Minibinder design against RraB from Ruegeria arenilitoris

A phenylalanine near the end of a helix is the landmark of this site on the ribonuclease E inhibitor RraB, and several binder side chains gather around its ring. All structures and effects described here come from a predictive model, and real binding may differ.

Target sequence: MSIKSFIQDALNTVEDLFLKPSNEEMLKSAAEHGADLSEPAPFTFYLAFKHRLDADVVVKELAEKGYNVTQETDDEGDPYPHEIEAEVTIIPDVVEIKKHEGGFKSIAAQYSARYDDYSIGFGTDLDCFDDES

Starting binder, 67 residues: SKYFKRMLMEKMIKLFNFIKAIIGEEEAVKIFSKYEKKLMKAENPEEQLKVAKKILKEALKEKLKQQ

Predicted complex (target, then binder):
């Protein structure tokens, strides 16, 4: 292995640790590990807010859209202490996931909040995305 | 965010073990002590990656010195 090849492999490794895989890659990996993508699975989408009042408004908006929403506040010192978990059970499909993510990204932009990705609760889990809900 | 912090801790552990495999534990600890607070203060994955790349650069420099 050349020095350039080693450096590139190391860079790719570090990038893979910190960059989210695409929705397609996540679903492909899940299927390779035994997930049944033809049946509904619970998705949890995460938002973090600077301001409690914004989180309170968004909880109601998401509940009206059919999400099962829970809210929790982190300790002080976190710049985004007010977390929302929005759960919905859907077929793991890239188009459907992108639709939901678009909504959460729009909310994050509107409230100067942060969208913190999603996790999927496959029943047999290996849930291998390092995700732990 | 509890979820964000948990994901960061998992990333940091994996990064530490990767760097340790490259340059050994003693040098990995030295490098991480310089950057751990910067990683914890990063507000998004892109900022986290920028710090992780600095850690990797220092580890690669150390590896060349060991050879």
């Amino acid at each position: 292995m050349s020095i350039k090849s080693f450096i590139q492999d190391a860079l790719n490794t570090v990038e893979d640790l910190f960059l989210k895989p695409s929705n397609e890659e996540m679903l492909k990996s899940a299927a390779e590990h035994g997930a049944d993508l033809s049946e509904p699975a619970p998705f949890t989408f995460y938002l973090a807010f600077k301001h409690r009042l914004d989180a309170d408004v968004v909880v109601k908006e998401l509940a009206e859209k059919g999400y099962n929403v829970t809210q929790e506040t982190d300790d002080e010192g976190d710049p985004y202490p007010h977390e929302i978990e929005a759960e919905v059970t859907i077929i793991p499909d890239v188009v459907e996931i992108k639709k939901h993510e678009g909504g959460f990204k729009s909310i994050a932009a509107q409230y100067s909040a942060r969208y913190d990705d999603y996790s999927i609760g496959f029943g047999t889990d290996l849930d291998c995305f390092d995700d732990e809900s | 965010s509890k979820y964000f912090k948990r994901m960061l801790m998992e990333k940091m552990i994996k990064l530490f073990n990767f760097i340790k495999a490259i340059i050994g534990e003693e040098e990995a600890v030295k490098i991480f002590s310089k950057y751990e607070k910067k990683l914890m203060k990063a507000e998004n994955p892109e900022e986290q990656l920028k710090v992780a790349k600095k850690i990797l650069k220092e580890a690669l420099k150390e590896k060349l010195k060991q050879q």

That landmark is the target's Phe18. With the target's Phe6, Ala10, Leu11, Val14 and Leu17, it forms a greasy helical face that the binder covers with its first and third helices. The binder's N-terminus reaches a separate, largely acidic patch around the target's Tyr46, Glu72, Asp74, Asp78, Glu83 and Asp116.

Each round makes one or more swaps in the incumbent, the best design so far, and is judged against it. Swapped residues always belong to the binder.

Round 1. Phe4 to Arg, Arg6 to Gln and Lys11 to Asp are tried together. Phe4 lies against the target's Arg114 and Asp116, Lys11 against its Phe18, and Arg6 has no stable partner. The set is computed to be strongly unfavorable, and the binder can no longer be placed reliably. Putting a positive charge beside the target's Arg114 is one possible cause.

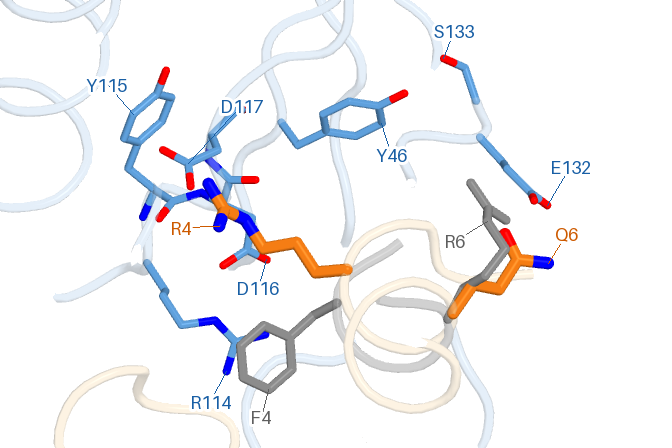
Phe4 to Arg and Arg6 to Gln near target Arg114 and Asp116, overlaid on the incumbent's pose, with old side chains gray, new ones orange and target residues blue. Each close-up shows one of several predicted models, with close polar atoms joined by dashes; the discussion ignores those that don't recur across predictions.

Round 2. The swaps are Ser1 to Met, Leu39 to Met and Leu60 to Phe. Ser1 hydrogen-bonds with the target's Asp74, Asp78, Tyr80 and Asp116, Leu39 grazes its Phe18, and Leu60 covers its Phe6 and Ile7. The result is computed to be very unfavorable, with no dependable binding mode. Methionine may be too bulky and nonpolar for the terminal niche, though the other swaps could contribute.

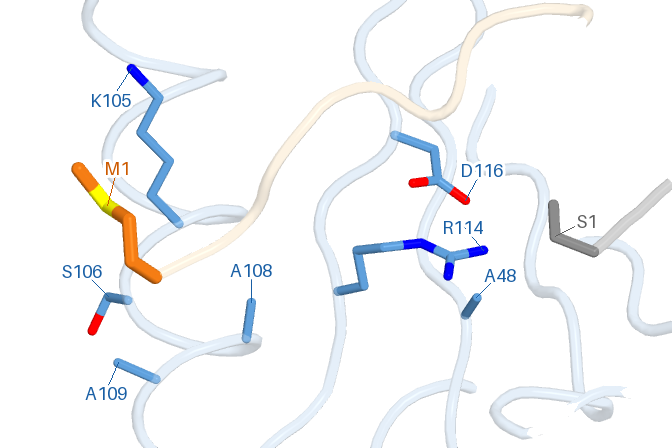
Ser1 to Met, overlaid on the incumbent's pose, with target Ala48, Arg114 and Asp116.

Round 3. Leu56 to Trp enlarges a third-helix residue seated among the target's Ala10, Leu11 and Val14. This lone swap is computed to be strongly unfavorable. The model finds no convincing arrangement, probably because the indole overfills a space suited to leucine.

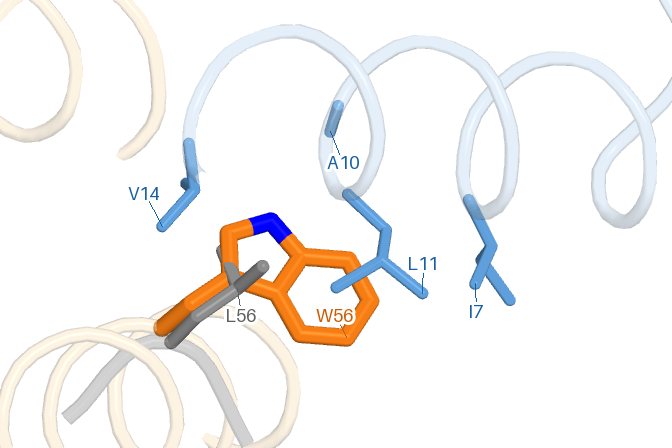
Leu56 to Trp with target Ile7, Ala10, Leu11 and Val14.

Round 4. Phe4 to Leu, Ile22 to Val and Gln48 to Tyr alter contacts with the target's Arg114 and Asp116, its Phe6, and its Phe18, respectively. Together they are computed to be highly unfavorable. The binder's placement becomes uncertain, so no new contacts can be read and no single swap blamed.

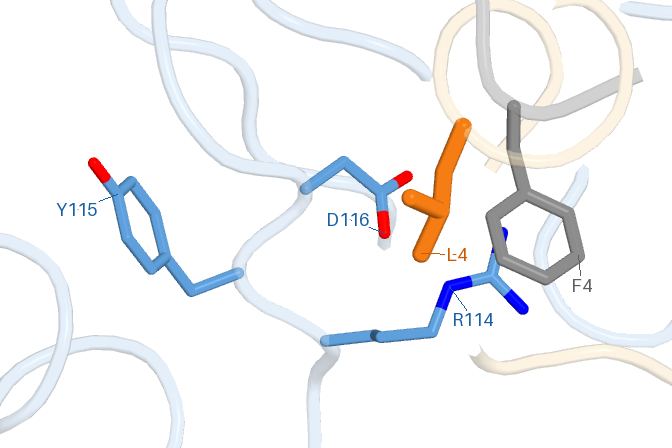
Phe4 to Leu, overlaid on the incumbent's pose, with target Arg114, Tyr115 and Asp116.

Round 5. Glu10 to Asp comes with Phe18 to Ala and Glu43 to Arg. Glu10 has no lasting contact, the binder's Phe18 covers the target's Ala10, Thr13 and Val14, and Glu43, in a loop, meets its Pro79 and Arg114. The combination is computed to be strongly unfavorable and yields no trustworthy complex. Alanine probably leaves a hydrophobic gap, and the new arginine may repel the target's Arg114.

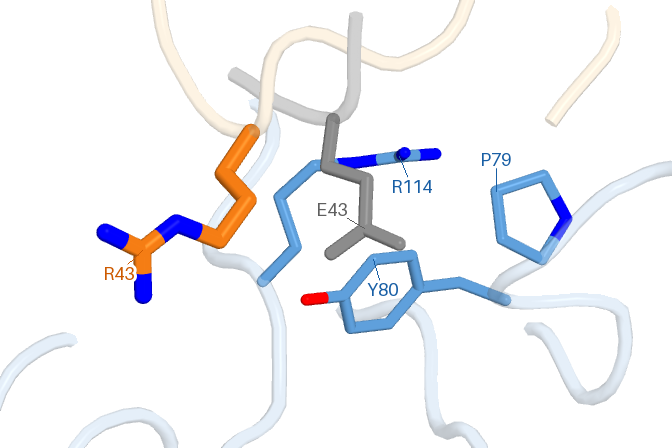
Glu43 to Arg with target Pro79, Tyr80 and Arg114.

Round 6. Tyr3 to His changes the ring resting against the target's Tyr46 and Asp116. It is computed to be favorable and enters the incumbent. Histidine keeps the same partners, while the binder's Ser1 gains contact with the target's Glu83. A smaller polar ring may let the terminus settle more snugly.

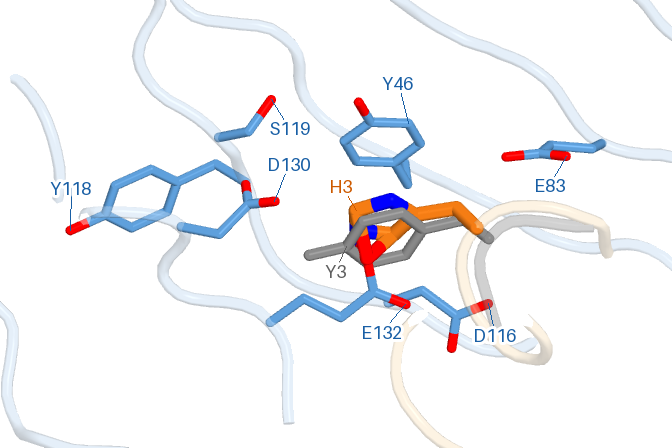
Tyr3 to His with target Tyr46, Glu83 and Asp116.

Round 7. Next come Met7 to Asn, Phe18 to Tyr and Gln48 to Tyr. Met7 touches the target's Glu132, while the other two lie on its helical face. The trio is computed to be very unfavorable, and no credible pose emerges. The tyrosines may add bulk or hydroxyl groups that this face cannot accommodate.

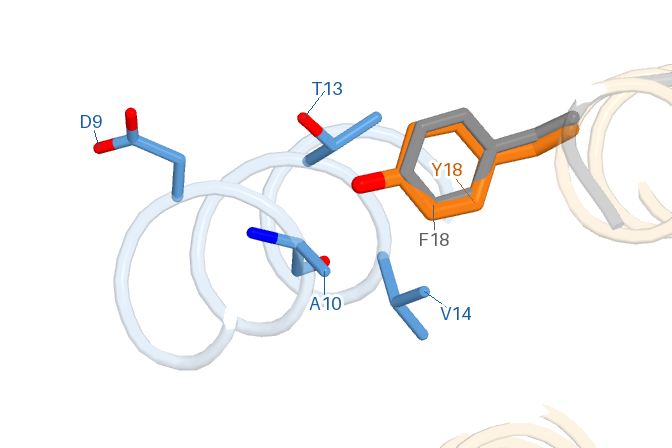
Phe18 to Tyr, overlaid on the incumbent's pose, with target Ala10, Thr13 and Val14.

Round 8. Glu43 to Gln removes the charge from a residue that touches the target's Pro79 and makes a backbone hydrogen bond with its Arg114. The effect is computed to be neutral, so the incumbent stays. Both interactions persist, suggesting that neither needs the charge.

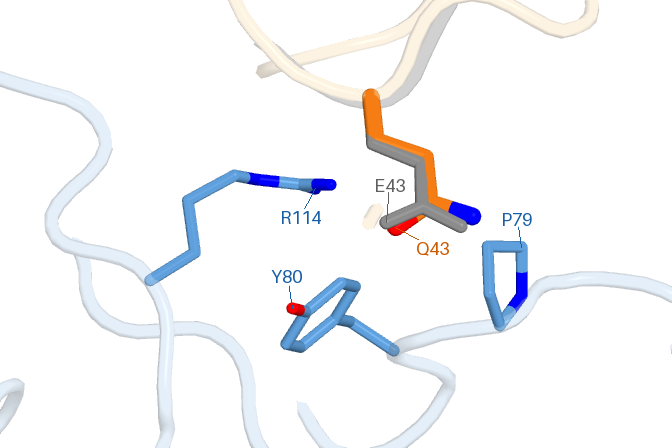
Glu43 to Gln with target Pro79, Tyr80 and Arg114.

Round 9. Lys2 to Arg and Leu64 to Phe accompany Glu43 to Gln. Lys2 forms a salt bridge with the target's Glu72 and backbone hydrogen bonds with its Asp74 and Glu83, Glu43 sits as before, and Leu64 has no regular partner. These swaps are computed to make little difference and are not kept. Arginine preserves the bonds and Phe64 reaches the target's Ile3 and Ile7, but Gln43 loosens, perhaps offsetting any gain.

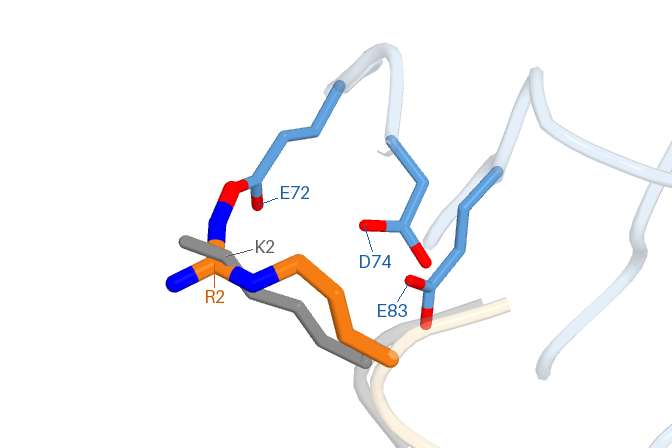
Lys2 to Arg with target Glu72, Asp74 and Glu83.

Round 10. His3 to Arg puts a long cation in place of the ring beside the target's Tyr46 and Asp116. This is computed to be unfavorable. Arginine gains a salt bridge to the target's Glu132 and a hydrogen bond to its Asp116 backbone, but the binder's Lys2 and Phe4 each lose some packing. The extra reach seems to unsettle the neighbors.

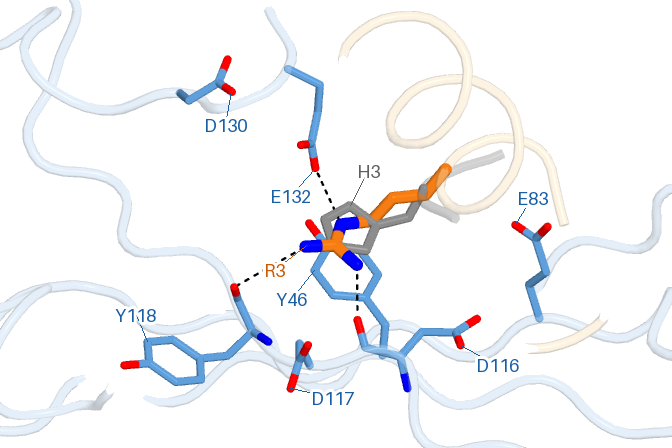
His3 to Arg with target Tyr46, Asp116 and Glu132.

Round 11. Met7 to Phe, Leu49 to Phe and Lys63 to Arg go in together. Met7 meets the target's Glu132, Leu49 nestles among its Val14, Glu15, Phe18 and Leu19, and Lys63 now has no steady partner. The outcome is computed to be strongly unfavorable. Phe49 adds the target's Leu11 and Arg63 reaches its Phe6, but Phe7 disengages and the binder's Lys53 loses its salt bridge to the target's Glu15. The ring at 49 may crowd that pair apart.

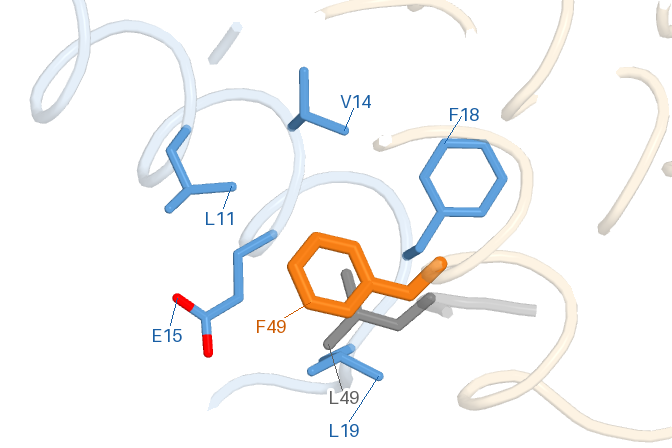
Leu49 to Phe with target Leu11, Val14, Glu15, Phe18 and Leu19.

Round 12. His3 to Tyr restores the original ring by the target's Tyr46 and Asp116, while Ile22 to Val and Ala52 to Gly trim residues touching its Phe6 and Phe18. The set is computed to be highly unfavorable. Tyr3 keeps only Tyr46, Val22 retains Phe6, Gly52 hardly reaches the target, and the binder's Leu15 and Phe18 lose the target's Val14. Thinner packing and a glycine-weakened helix are plausible contributors.

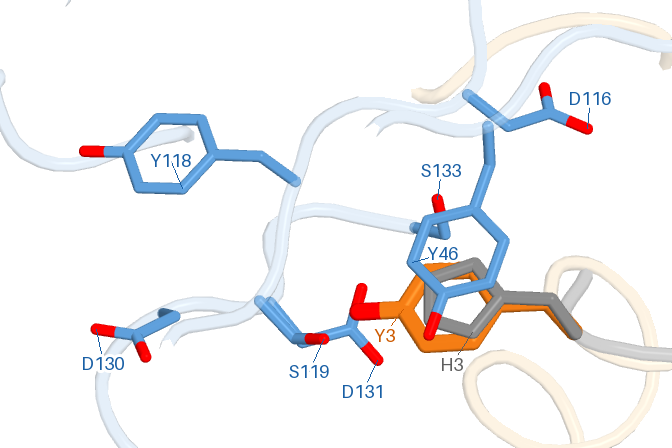
His3 to Tyr with target Tyr46, Asp116 and Asp130.

Round 13. Lys2 to Arg returns, with Leu8 to Lys and Leu49 to Val. Lys2 pairs with the target's Glu72, Leu8 brushes its Phe18, and Leu49 spans its Val14 to Leu19. They are computed to be very unfavorable. Arg2 keeps the salt bridge, but Lys8 finds no partner, Val49 and the binder's Leu15 lose the target's Val14, and Ile22 leaves the target's Phe6. Since Arg2 is tolerated in round 9, the lost leucines are likelier causes.

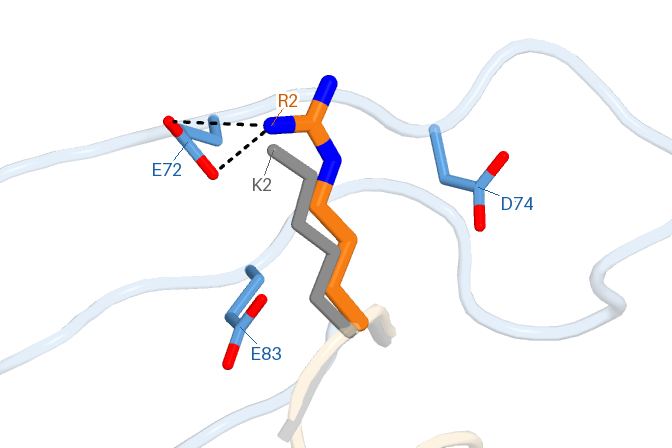
Lys2 to Arg with target Glu72, Asp74 and Glu83.

Round 14. His3 to Lys places a flexible amine at the position facing the target's Tyr46 and Asp116. On its own, it is computed to be strongly unfavorable. Lysine keeps Tyr46, loses Asp116 and forms no salt bridge. Shape appears to matter more here than positive charge.

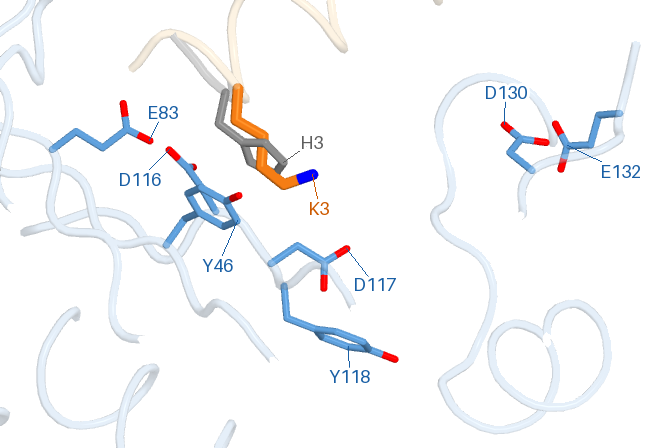
His3 to Lys with target Tyr46, Glu83 and Asp116.

Round 15. Lys2 to Pro, Met7 to Lys and Glu43 to Gln replace residues that meet, respectively, the target's Glu72, Asp74 and Glu83, its Glu132, and its Pro79 and Arg114. The combination is computed to be favorable, and all three carry forward. Pro2 gives up the salt bridge but nestles against the same acids, Lys7 forms a salt bridge with the target's Asp130, and Gln43 keeps the Arg114 bond. The binder's Ser1 and His3 gain hydrogen bonds to the target's Glu83. Proline may steady the helix start while lysine complements the acidic tail, but their effects cannot be separated.

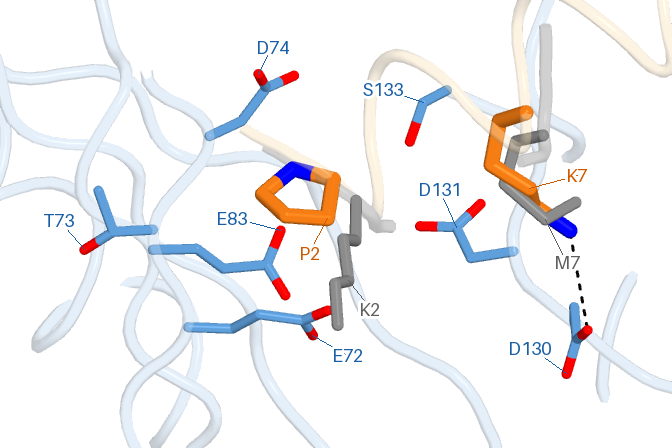
Lys2 to Pro and Met7 to Lys with target Glu72, Asp74, Glu83 and Asp130.

Round 16. Pro45 to Glu changes a residue early in the third helix that only skims the target's Phe18. It is computed to be roughly neutral and is not adopted. Glutamate lands near the target's Asp117, a like-charge approach that seems to cost little.

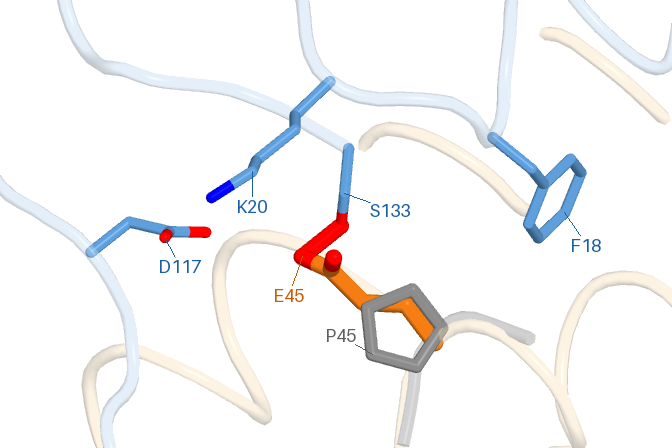
Pro45 to Glu with target Phe18, Lys20 and Asp117.

Round 17. His3 to Arg, Phe4 to Asp and Arg6 to Lys rework the first helix. His3 meets the target's Tyr46 and Glu83, Phe4 its Arg114 and Asp116, and Arg6 nothing consistently. The result is computed to be strongly unfavorable. Asp4 forms a salt bridge with Arg114 but sits near the like-charged Asp116, and the binder's first three residues all shed contacts. An ion pair may be a poor substitute for the ring, although Arg3 is also costly alone.

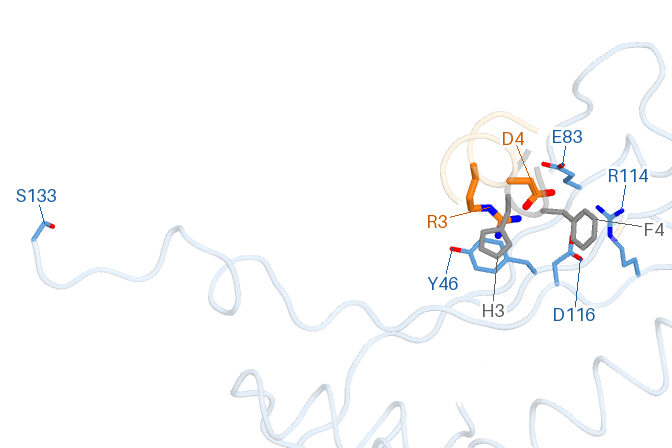
His3 to Arg and Phe4 to Asp with target Tyr46, Glu83, Arg114 and Asp116.

Round 18. The swaps are Pro2 to Arg, His3 to Tyr and Lys5 to Arg. Pro2 touches the target's Glu72, Asp74 and Glu83, His3 its Tyr46 and Glu83, and Lys5 its Asp74, Glu76 and Asp78. Collectively they are computed to be unfavorable. The arginines form salt bridges with the target's Glu72, Asp74 and Asp78, and Tyr3 hydrogen-bonds to its Asp130. However, Ser1 and position 3 lose their bonds to Glu83, which may matter more.

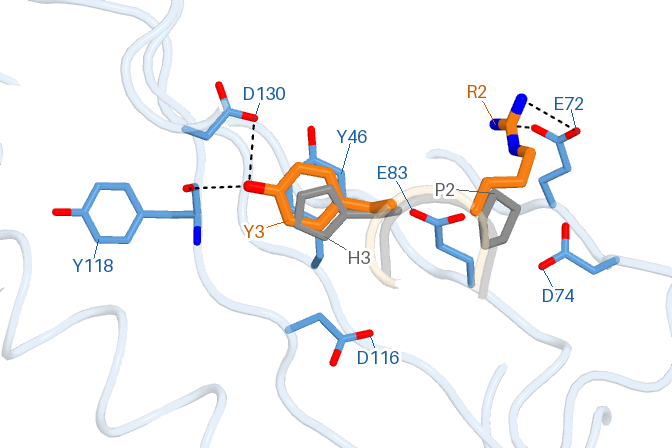
Pro2 to Arg and His3 to Tyr with target Tyr46, Glu72, Glu83 and Asp130.

Round 19. His3 to Arg is combined with Pro45 to Glu and Lys63 to Tyr. His3 engages the target's Tyr46 and Glu83, Pro45 grazes its Phe18, and Lys63 lacks a stable contact. This set is computed to be unfavorable. Arg3 adds a bond to the target's Asp116 backbone, Glu45 meets its Lys20 and Tyr63 its Phe6, yet the binder's Phe4 and Lys5 lose packing. As in round 10, arginine probably disturbs its neighbors.

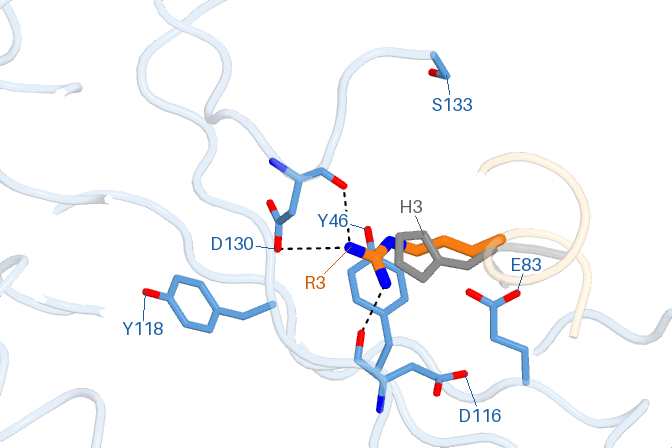
His3 to Arg with target Tyr46, Glu83 and Asp116.

The best design is the incumbent from round 15, carrying Lys2 to Pro, Tyr3 to His, Met7 to Lys and Glu43 to Gln. It is computed to be far more favorable than the start, with a confidently modelled interface.

Final binder: SPHFKRKLMEKMIKLFNFIKAIIGEEEAVKIFSKYEKKLMKAQNPEEQLKVAKKILKEALKEKLKQQ

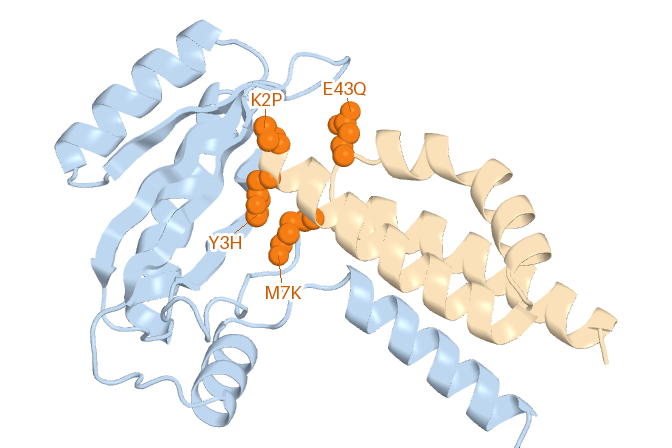
The final complex, with the target pale blue, the binder pale orange and side chains that differ from the start as orange spheres.

On the target's helical face, the predictions favor closely fitting hydrophobic side chains: the binder's Leu15, Phe18, Ile22, Leu49, Ala52, Leu56 and Leu60, with Lys53 pairing with the target's Glu15. Tryptophan at 56 is to be avoided. Other changes of size on this face also fare badly, though only in combinations.

At the acidic patch, they favor a compact N-terminus: Ser1 for hydrogen bonds, Pro2 at the helix start, His3 against the target's Tyr46 and Glu83, and Phe4 across its Arg114 and Asp116. The binder's Lys5 and Lys7 supply charge to the target's Asp74 and Asp130, while position 43 accepts Glu or Gln. Avoid Arg or Lys at position 3, and be wary of added salt bridges that cost the neighboring residues their fit.